Designing an antibody Fv against bacterial methylglyoxal synthase

The surface of methylglyoxal synthase covered by this antibody Fv brought together both ends of the target chain. It included the N-terminus, an acidic C-terminal stretch, several hydrophobic side chains and neighbouring polar loops. All structures and changes in binding described here were computed from modelled interfaces, and none was measured.

Target sequence: MLRIAMIAHDGKKADLVSFLLHNKELFKSSQLIATATTGSFLEKAGFKVTKVLSGPSGGDAQIGAKVANGEVDFVFFFRDPLGKHPHEPDVQMLMRLCDVHNIPLATNPASAEYLLKGMIADEHTDI

Starting Fv: VH: QVQLVQSGAEVKKPGASVKVSCKAFGYTLTFRRMHWVRQAPGQGLEWVGWIRLNNGNTRYAQKFQGRVTMTRDTSISTAYMELSRLRSDDTAVYYCARAPILFEQDSFAYWGQGTMVTVSS VL: DIQMTQSPSSVSASVGDRVTIACQASQSIDDNLNWYQQRPGKAPQLLIYKASTLQSGVPSRFSGSGSGTDFTLTINSLQPEDFATYYCQQYWSFPLTFGGGTKLEIK

The predicted pose of the binder on its target:
Amino acid sequence: MLRIAMIAHDGKKADLVSFLLHNKELFKSSQLIATATTGSFLEKAGFKVTKVLSGPSGGDAQIGAKVANGEVDFVFFFRDPLGKHPHEPDVQMLMRLCDVHNIPLATNPASAEYLLKGMIADEHTDI
Amino acid sequence: QVQLVQSGAEVKKPGASVKVSCKAFGYTLTFRRMHWVRQAPGQGLEWVGWIRLNNGNTRYAQKFQGRVTMTRDTSISTAYMELSRLRSDDTAVYYCARAPILFEQDSFAYWGQGTMVTVSS
Amino acid sequence: DIQMTQSPSSVSASVGDRVTIACQASQSIDDNLNWYQQRPGKAPQLLIYKASTLQSGVPSRFSGSGSGTDFTLTINSLQPEDFATYYCQQYWSFPLTFGGGTKLEIK
């Protein structure tokens, strides 16, 4: 089972939900971890999600700790690049931890699509 | 098919170290975990930890933290488990194991043949 | 850590019997449970993953059910080759943990 972190800034939550719904069968067998508000959106869409705190309350840092502990395999973090966020240091820390631990990170729908294609291709490498 | 071939049996004295190898045939440069599981004679199965072969990331059971080191050599598709400061209760068969599909990384469809490690004075 | 409790520890049965083996988790693991068969002197073999999904090549007489904390492995029409020890294993969280095993013996 994959352990996948799901995070989206407010204006990107619908894009993240749409991405998962379009690929629902691939993510049904995965353990999904999300910040509180993102997790609630995913739950309403029919996904089973373990929720941490909201991003503003330190949820990004909680996910970062899980990345550091080897509890996360992939991160989908749909960021709003045009907004200023008071918790930006937590966002930067999470992204840095993905780099340090060599964990795949997609920050937008286009990157997520290619990461998913890579995941699917890896699924067939034993054939 | 993926096939896992392990190094041969070892006899060690207490306080020594052992390094067991597991060679994978097939695609080992993926995000899949290579797990290590041990079984003492007449006992059940015990998870030791995992290594992800493509990037070297590891996770160990707390019981083994500080005594176990898992490594890999991607050029020869081989994972290693080294256990140090051996005790008589480390006597066990050590298995490497792996899942066949990415989304079920912790369901072990492929197992090595096992490596018996005997620790005796 | 999540403890896995198997019962019974051993069972005797005849060829053709239906055998049921139980596994209980100390907390909810959803459907993240594997079943393994281990024949004497051999490595374990995966029978069932995700509580109820039959691994490729496993005979249809094997089935799994349950979710949450209570799980069962059922062997319909027991065959001579089914003599083995059976283990459950959770993969909800690390460390991965196994049940104590159930030894299946022919009468």

Numbering runs sequentially along each chain. Binder residues are marked VH or VL, and unmarked residues belong to the target. Each candidate was made from the current lead, initially the starting Fv, and compared with it.

1. VH D106W, in CDR-H3, was predicted to be deleterious. The aspartate had formed a salt bridge with target R3, whereas the tryptophan variant could not be placed reliably on the target. Lost charge or added bulk may have been responsible. The starting Fv remained the current lead.

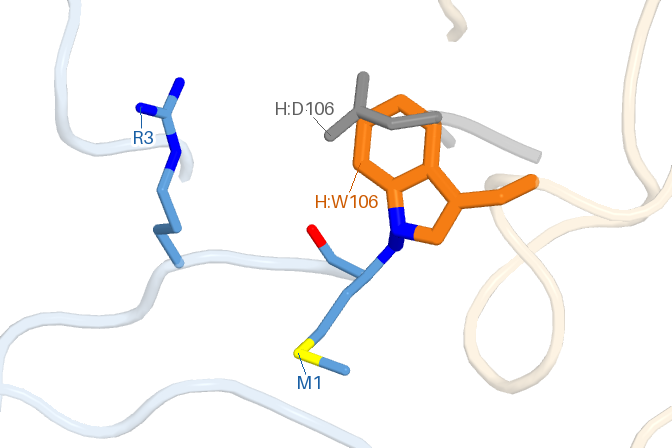
VH D106W is shown with the old side chain in gray, the new one in orange and target M1 and R3 in blue. Only one of the repeated predictions is pictured each time, with dashes for its possible hydrogen bonds; the description keeps to bonds found in a majority of the models.

2. VH F31Y, in CDR-H1, outperformed the starting Fv in silico and was carried forward. The phenylalanine had rested against target F74 and P104. Tyrosine kept that packing, extended it to D73 and hydrogen-bonded to the D73 backbone, while its own backbone bonded to D122. A ring with a polar tip apparently suited this border between hydrophobic and polar surface, although VL W92 stopped packing against Q31.

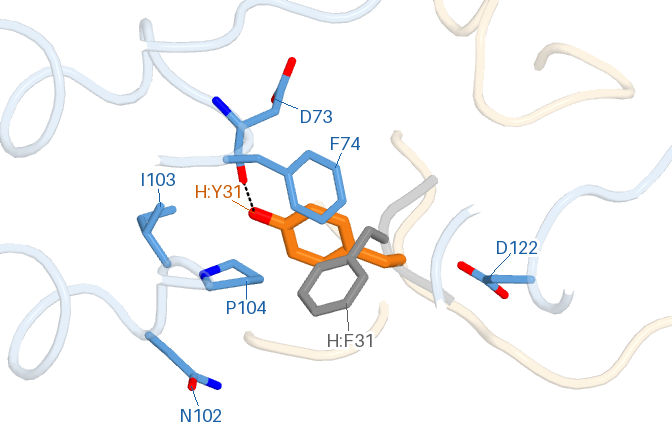
VH F31Y is shown with target D73, F74, P104 and D122.

3. VL N32D in CDR-L1 and VL Y91A in CDR-L3 were together predicted to be neutral, and were not kept. VL D32 lay against target M1 as the asparagine had. VL A91 lost the tyrosine's packing with M1 but retained its backbone hydrogen bond to R3, and the VL W92 backbone gained a bond to R3. The ring at VL 91 therefore seemed dispensable, at least in this pairing.

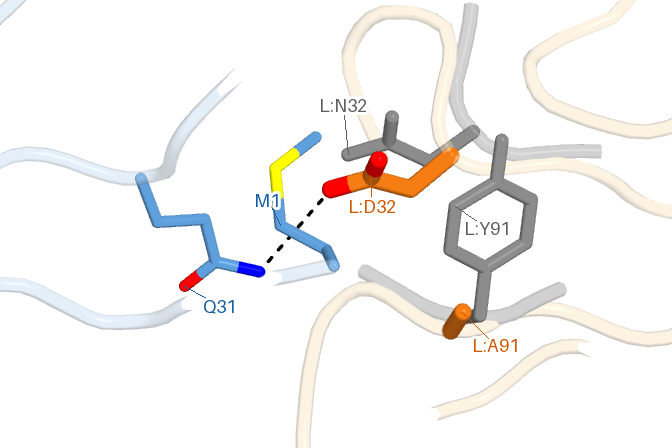
VL N32D and VL Y91A appear with target M1 and Q31.

4. VH L102I and VH F103R, both in CDR-H3, were predicted to diminish binding sharply and were discarded. Both original side chains had nestled against target L2 and M119, with the phenylalanine also reaching L26 and E123. No dependable arrangement emerged for the mutant. Forcing a charge into a largely hydrophobic patch was a plausible cause, but the altered branching of isoleucine could also have contributed.

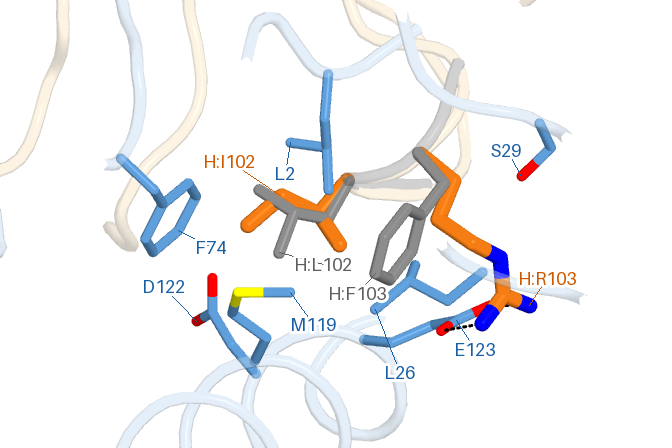
VH L102I and VH F103R are drawn with target L2, L26, F74, M119 and E123.

5. With VL W92D and VL F94Y in CDR-L3, the candidate underperformed badly in silico, and the current lead stood. The VL W92 backbone had hydrogen-bonded to target Q31, and VL F94 had leaned on R3. The mutant's placement was uncertain. Since a backbone bond needs no particular side chain and tyrosine retains a ring, the old contacts did not readily explain so large a loss.

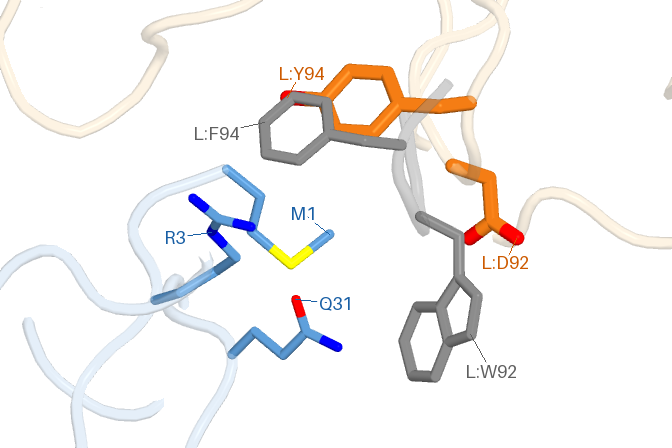
VL W92D and VL F94Y are shown near target M1, R3 and Q31.

6. VH R33Y, in CDR-H1, was predicted to be deleterious and was dropped. The arginine had made a salt bridge with target D73 while sitting close to the like-charged R3. Tyrosine would have removed that repulsion, yet it gave no trustworthy model of the complex. The attraction to D73 probably outweighed the cost of the nearby positive charge.

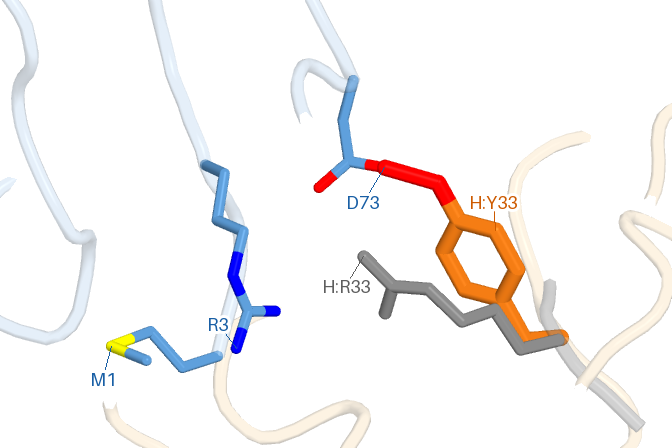
VH R33Y appears with target M1, R3 and D73.

7. The CDR-H1 pair VH T30S and VH R32K was predicted to boost binding, and both mutations entered the current lead. Serine hydrogen-bonded to target D122, where threonine had only packed. Lysine gave up the arginine's packing against D122 but kept the salt bridge and the bond to its backbone, adding a salt bridge with D126 and a hydrogen bond to T125. Fuller polar pairing with the acidic tail likely helped, though this candidate could not apportion the credit.

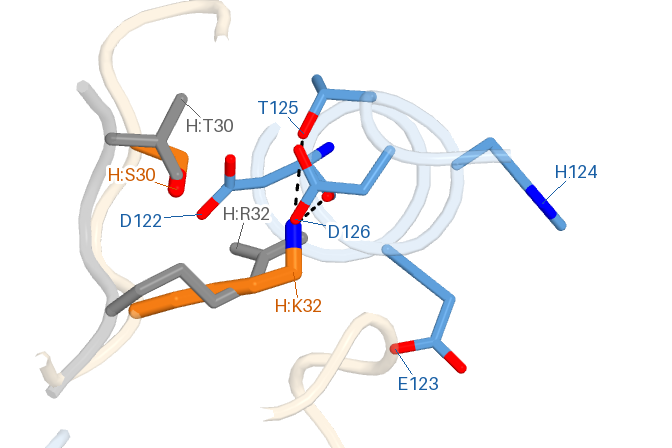
VH T30S and VH R32K are drawn beside target D122 through D126.

8. VL Y91R, in CDR-L3, was predicted to be beneficial and was retained. The tyrosine's packing with target M1 and backbone bond to R3 gave way to a backbone-to-backbone hydrogen bond with M1. VH Q105 also gained a backbone bond and packing with M1, and VL K50 bonded to S29. Meanwhile, VH D106 lost its salt bridge with R3, and VL W92 its bond to Q31. The arginine formed no salt bridge with the target, so the benefit seemed to come from the loops resettling around the N-terminus.

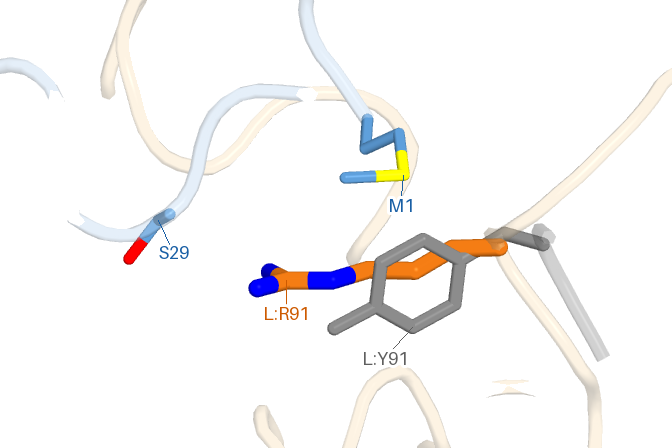
VL Y91R is shown with target M1 and S29.

9. VH D106M, in CDR-H3, greatly underperformed in silico and was rejected. In the current lead, the aspartate had hydrogen-bonded to the backbone of target M1. With methionine, the complex could not be modelled with confidence. Taken with the tryptophan result, this suggested that the site favored a short, acidic side chain over a larger hydrophobic one, even without the R3 salt bridge.

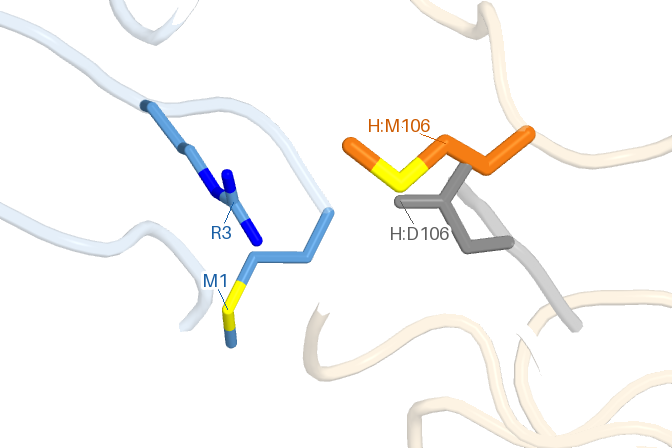
VH D106M appears beside target M1 and R3.

10. VH I101S, in CDR-H3, outperformed the current lead in silico and was carried forward. Isoleucine had pressed against target E123, and serine hydrogen-bonded to it instead, plausibly because a hydroxyl suits a carboxylate better than a hydrocarbon does. Target R3 also regained its salt bridge with VH D106 and its bond to the VL R91 backbone, which may have contributed.

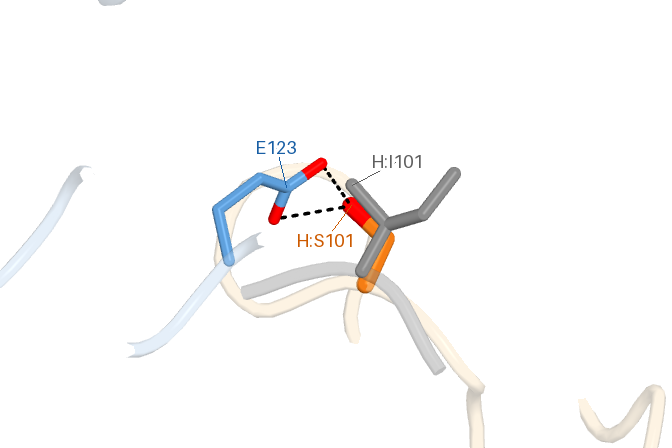
VH I101S is drawn with target E123.

11. VH A99G, in CDR-H3, was predicted to diminish binding and was not kept. Alanine had only grazed target D126, and glycine made no consistent contact. Although VH K32 gained packing with D126, VH V2 lost it, and the hydrogen bonds from VH E104 to S29 and VH Q105 to M1 disappeared. These scattered losses suggested that the alanine had supported the loop's shape and that glycine loosened it.

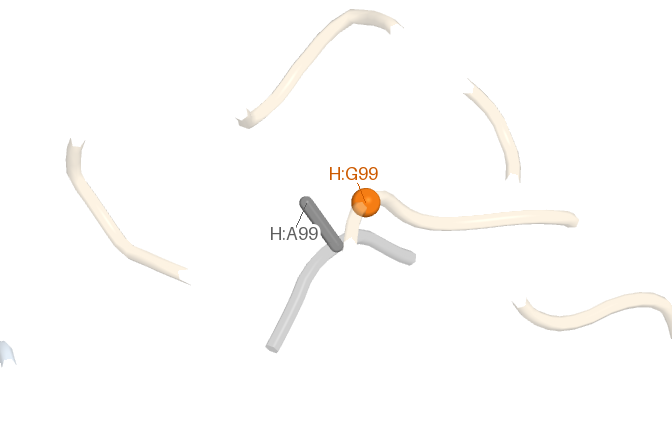
VH A99G is shown with no target residue near enough to draw.

12. The candidate carrying VH N57F in CDR-H2 underperformed in silico, leaving the current lead in place. Asparagine had hydrogen-bonded to the backbone of target H101, whereas phenylalanine merely lay against that residue. VL R91 also lost its backbone bond with M1. Nonpolar contact was apparently a poor exchange where the target offered an exposed backbone group.

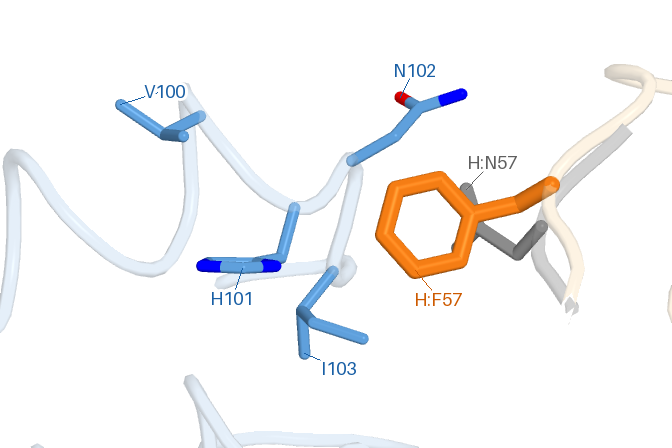
VH N57F appears with target V100 through I103.

13. VH Y31N and VH R33H, both in CDR-H1, were predicted to be strongly deleterious and were set aside. Asparagine kept the bond to the target D73 backbone and the contact with F74, but lost packing with D73 and P104 and the backbone bond to D122. Histidine scarcely reached D73, giving up the arginine's salt bridge and its bond to the M1 backbone. VH Y27 gained contact with D126, but VH K32 lost its D122 salt bridge and T125 bond, and VH F103 its packing with E123. Either mutation, or both, could have driven the decline.

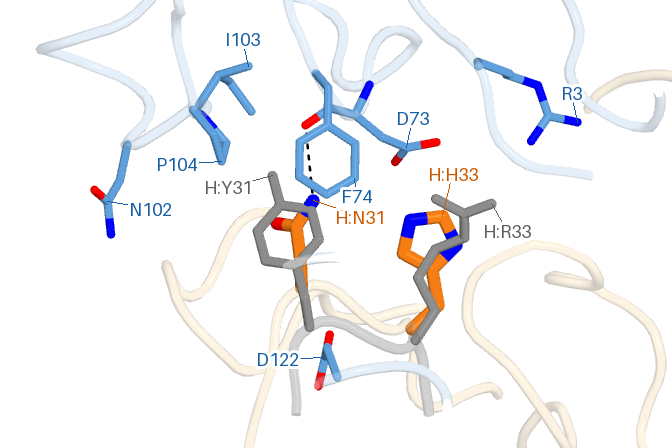
VH Y31N and VH R33H are drawn with target R3, D73, F74, P104 and D122.

14. VL D30P, in CDR-L1, was predicted to be neutral and was not adopted. The aspartate had packed against target K48 and formed a salt bridge with it, while proline only brushed it. That bridge apparently contributed little, as is common for charge pairs exposed to water.

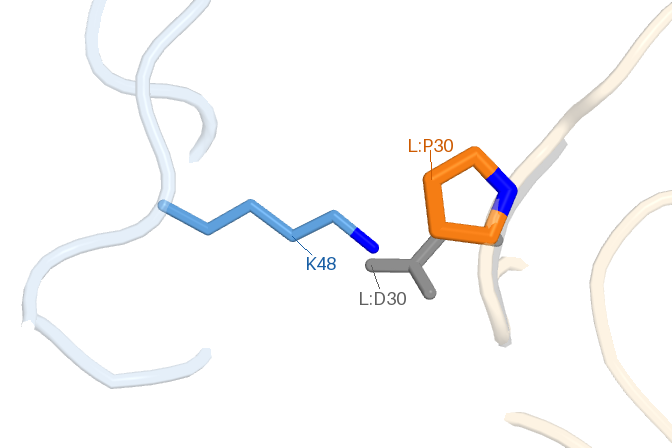
VL D30P is shown beside target K48.

15. VH K32R, a reversion in CDR-H1, roughly matched the current lead in silico, and the lysine stayed. Arginine preserved the salt bridges with target D122 and D126 and the bond to the D122 backbone. The T125 bond was lost, while VH W50 gained contact with G70. Either basic residue thus seemed adequate, hinting that VH T30S had mattered more in candidate 7, although the surrounding sequence had since changed.

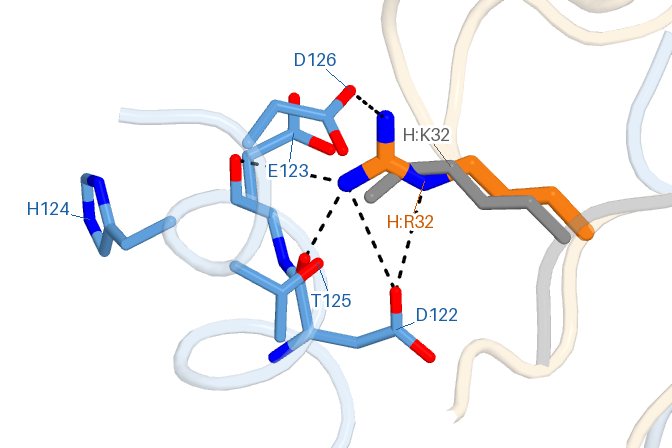
VH K32R appears with target D122 through D126.

The best design overall was candidate 10, which carried VH T30S, VH F31Y, VH R32K, VH I101S and VL Y91R. It far outperformed the starting Fv in silico, and its interface was predicted with confidence.

Final Fv: VH: QVQLVQSGAEVKKPGASVKVSCKAFGYTLSYKRMHWVRQAPGQGLEWVGWIRLNNGNTRYAQKFQGRVTMTRDTSISTAYMELSRLRSDDTAVYYCARAPSLFEQDSFAYWGQGTMVTVSS VL: DIQMTQSPSSVSASVGDRVTIACQASQSIDDNLNWYQQRPGKAPQLLIYKASTLQSGVPSRFSGSGSGTDFTLTINSLQPEDFATYYCQQRWSFPLTFGGGTKLEIK

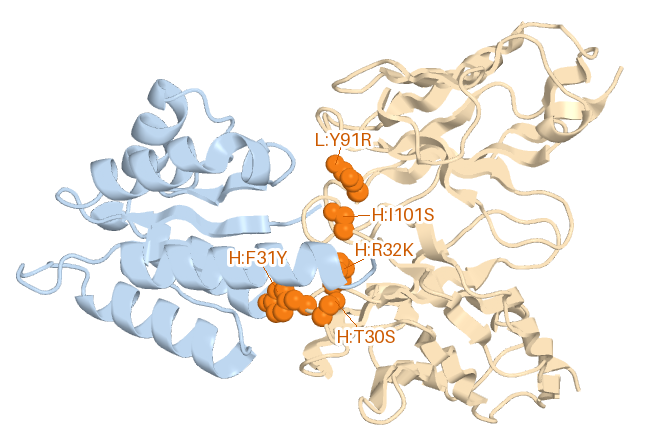
The whole final complex is shown with the target in pale blue, the binder in pale orange and the side chains that differ from the start as orange spheres.

The predictions favored a binder that combined hydrophobic packing with well-matched polar contacts. VH L102 and VH F103 covered the patch around target L2 and M119, while tyrosine at VH 31 offered a ring to F74 and P104 and a hydrogen bond to D73. The acidic tail was best met by small hydroxyl side chains at VH 30 and VH 101, with lysine or arginine at VH 32. Elsewhere, the models preferred arginine at VH 33 opposite D73, asparagine at VH 57 against the H101 backbone, and aspartate at VH 106 with arginine at VL 91 around the N-terminus.

The same predictions argued against hydrophobic replacements at VH 106 or VH 57, removing the charge at VH 33, and glycine at VH 99. They also disfavored the paired mutations tried at VH 102 and VH 103, at VH 31 and VH 33, and at VL 92 and VL 94, whereas the salt bridge from VL 30 to target K48 appeared optional.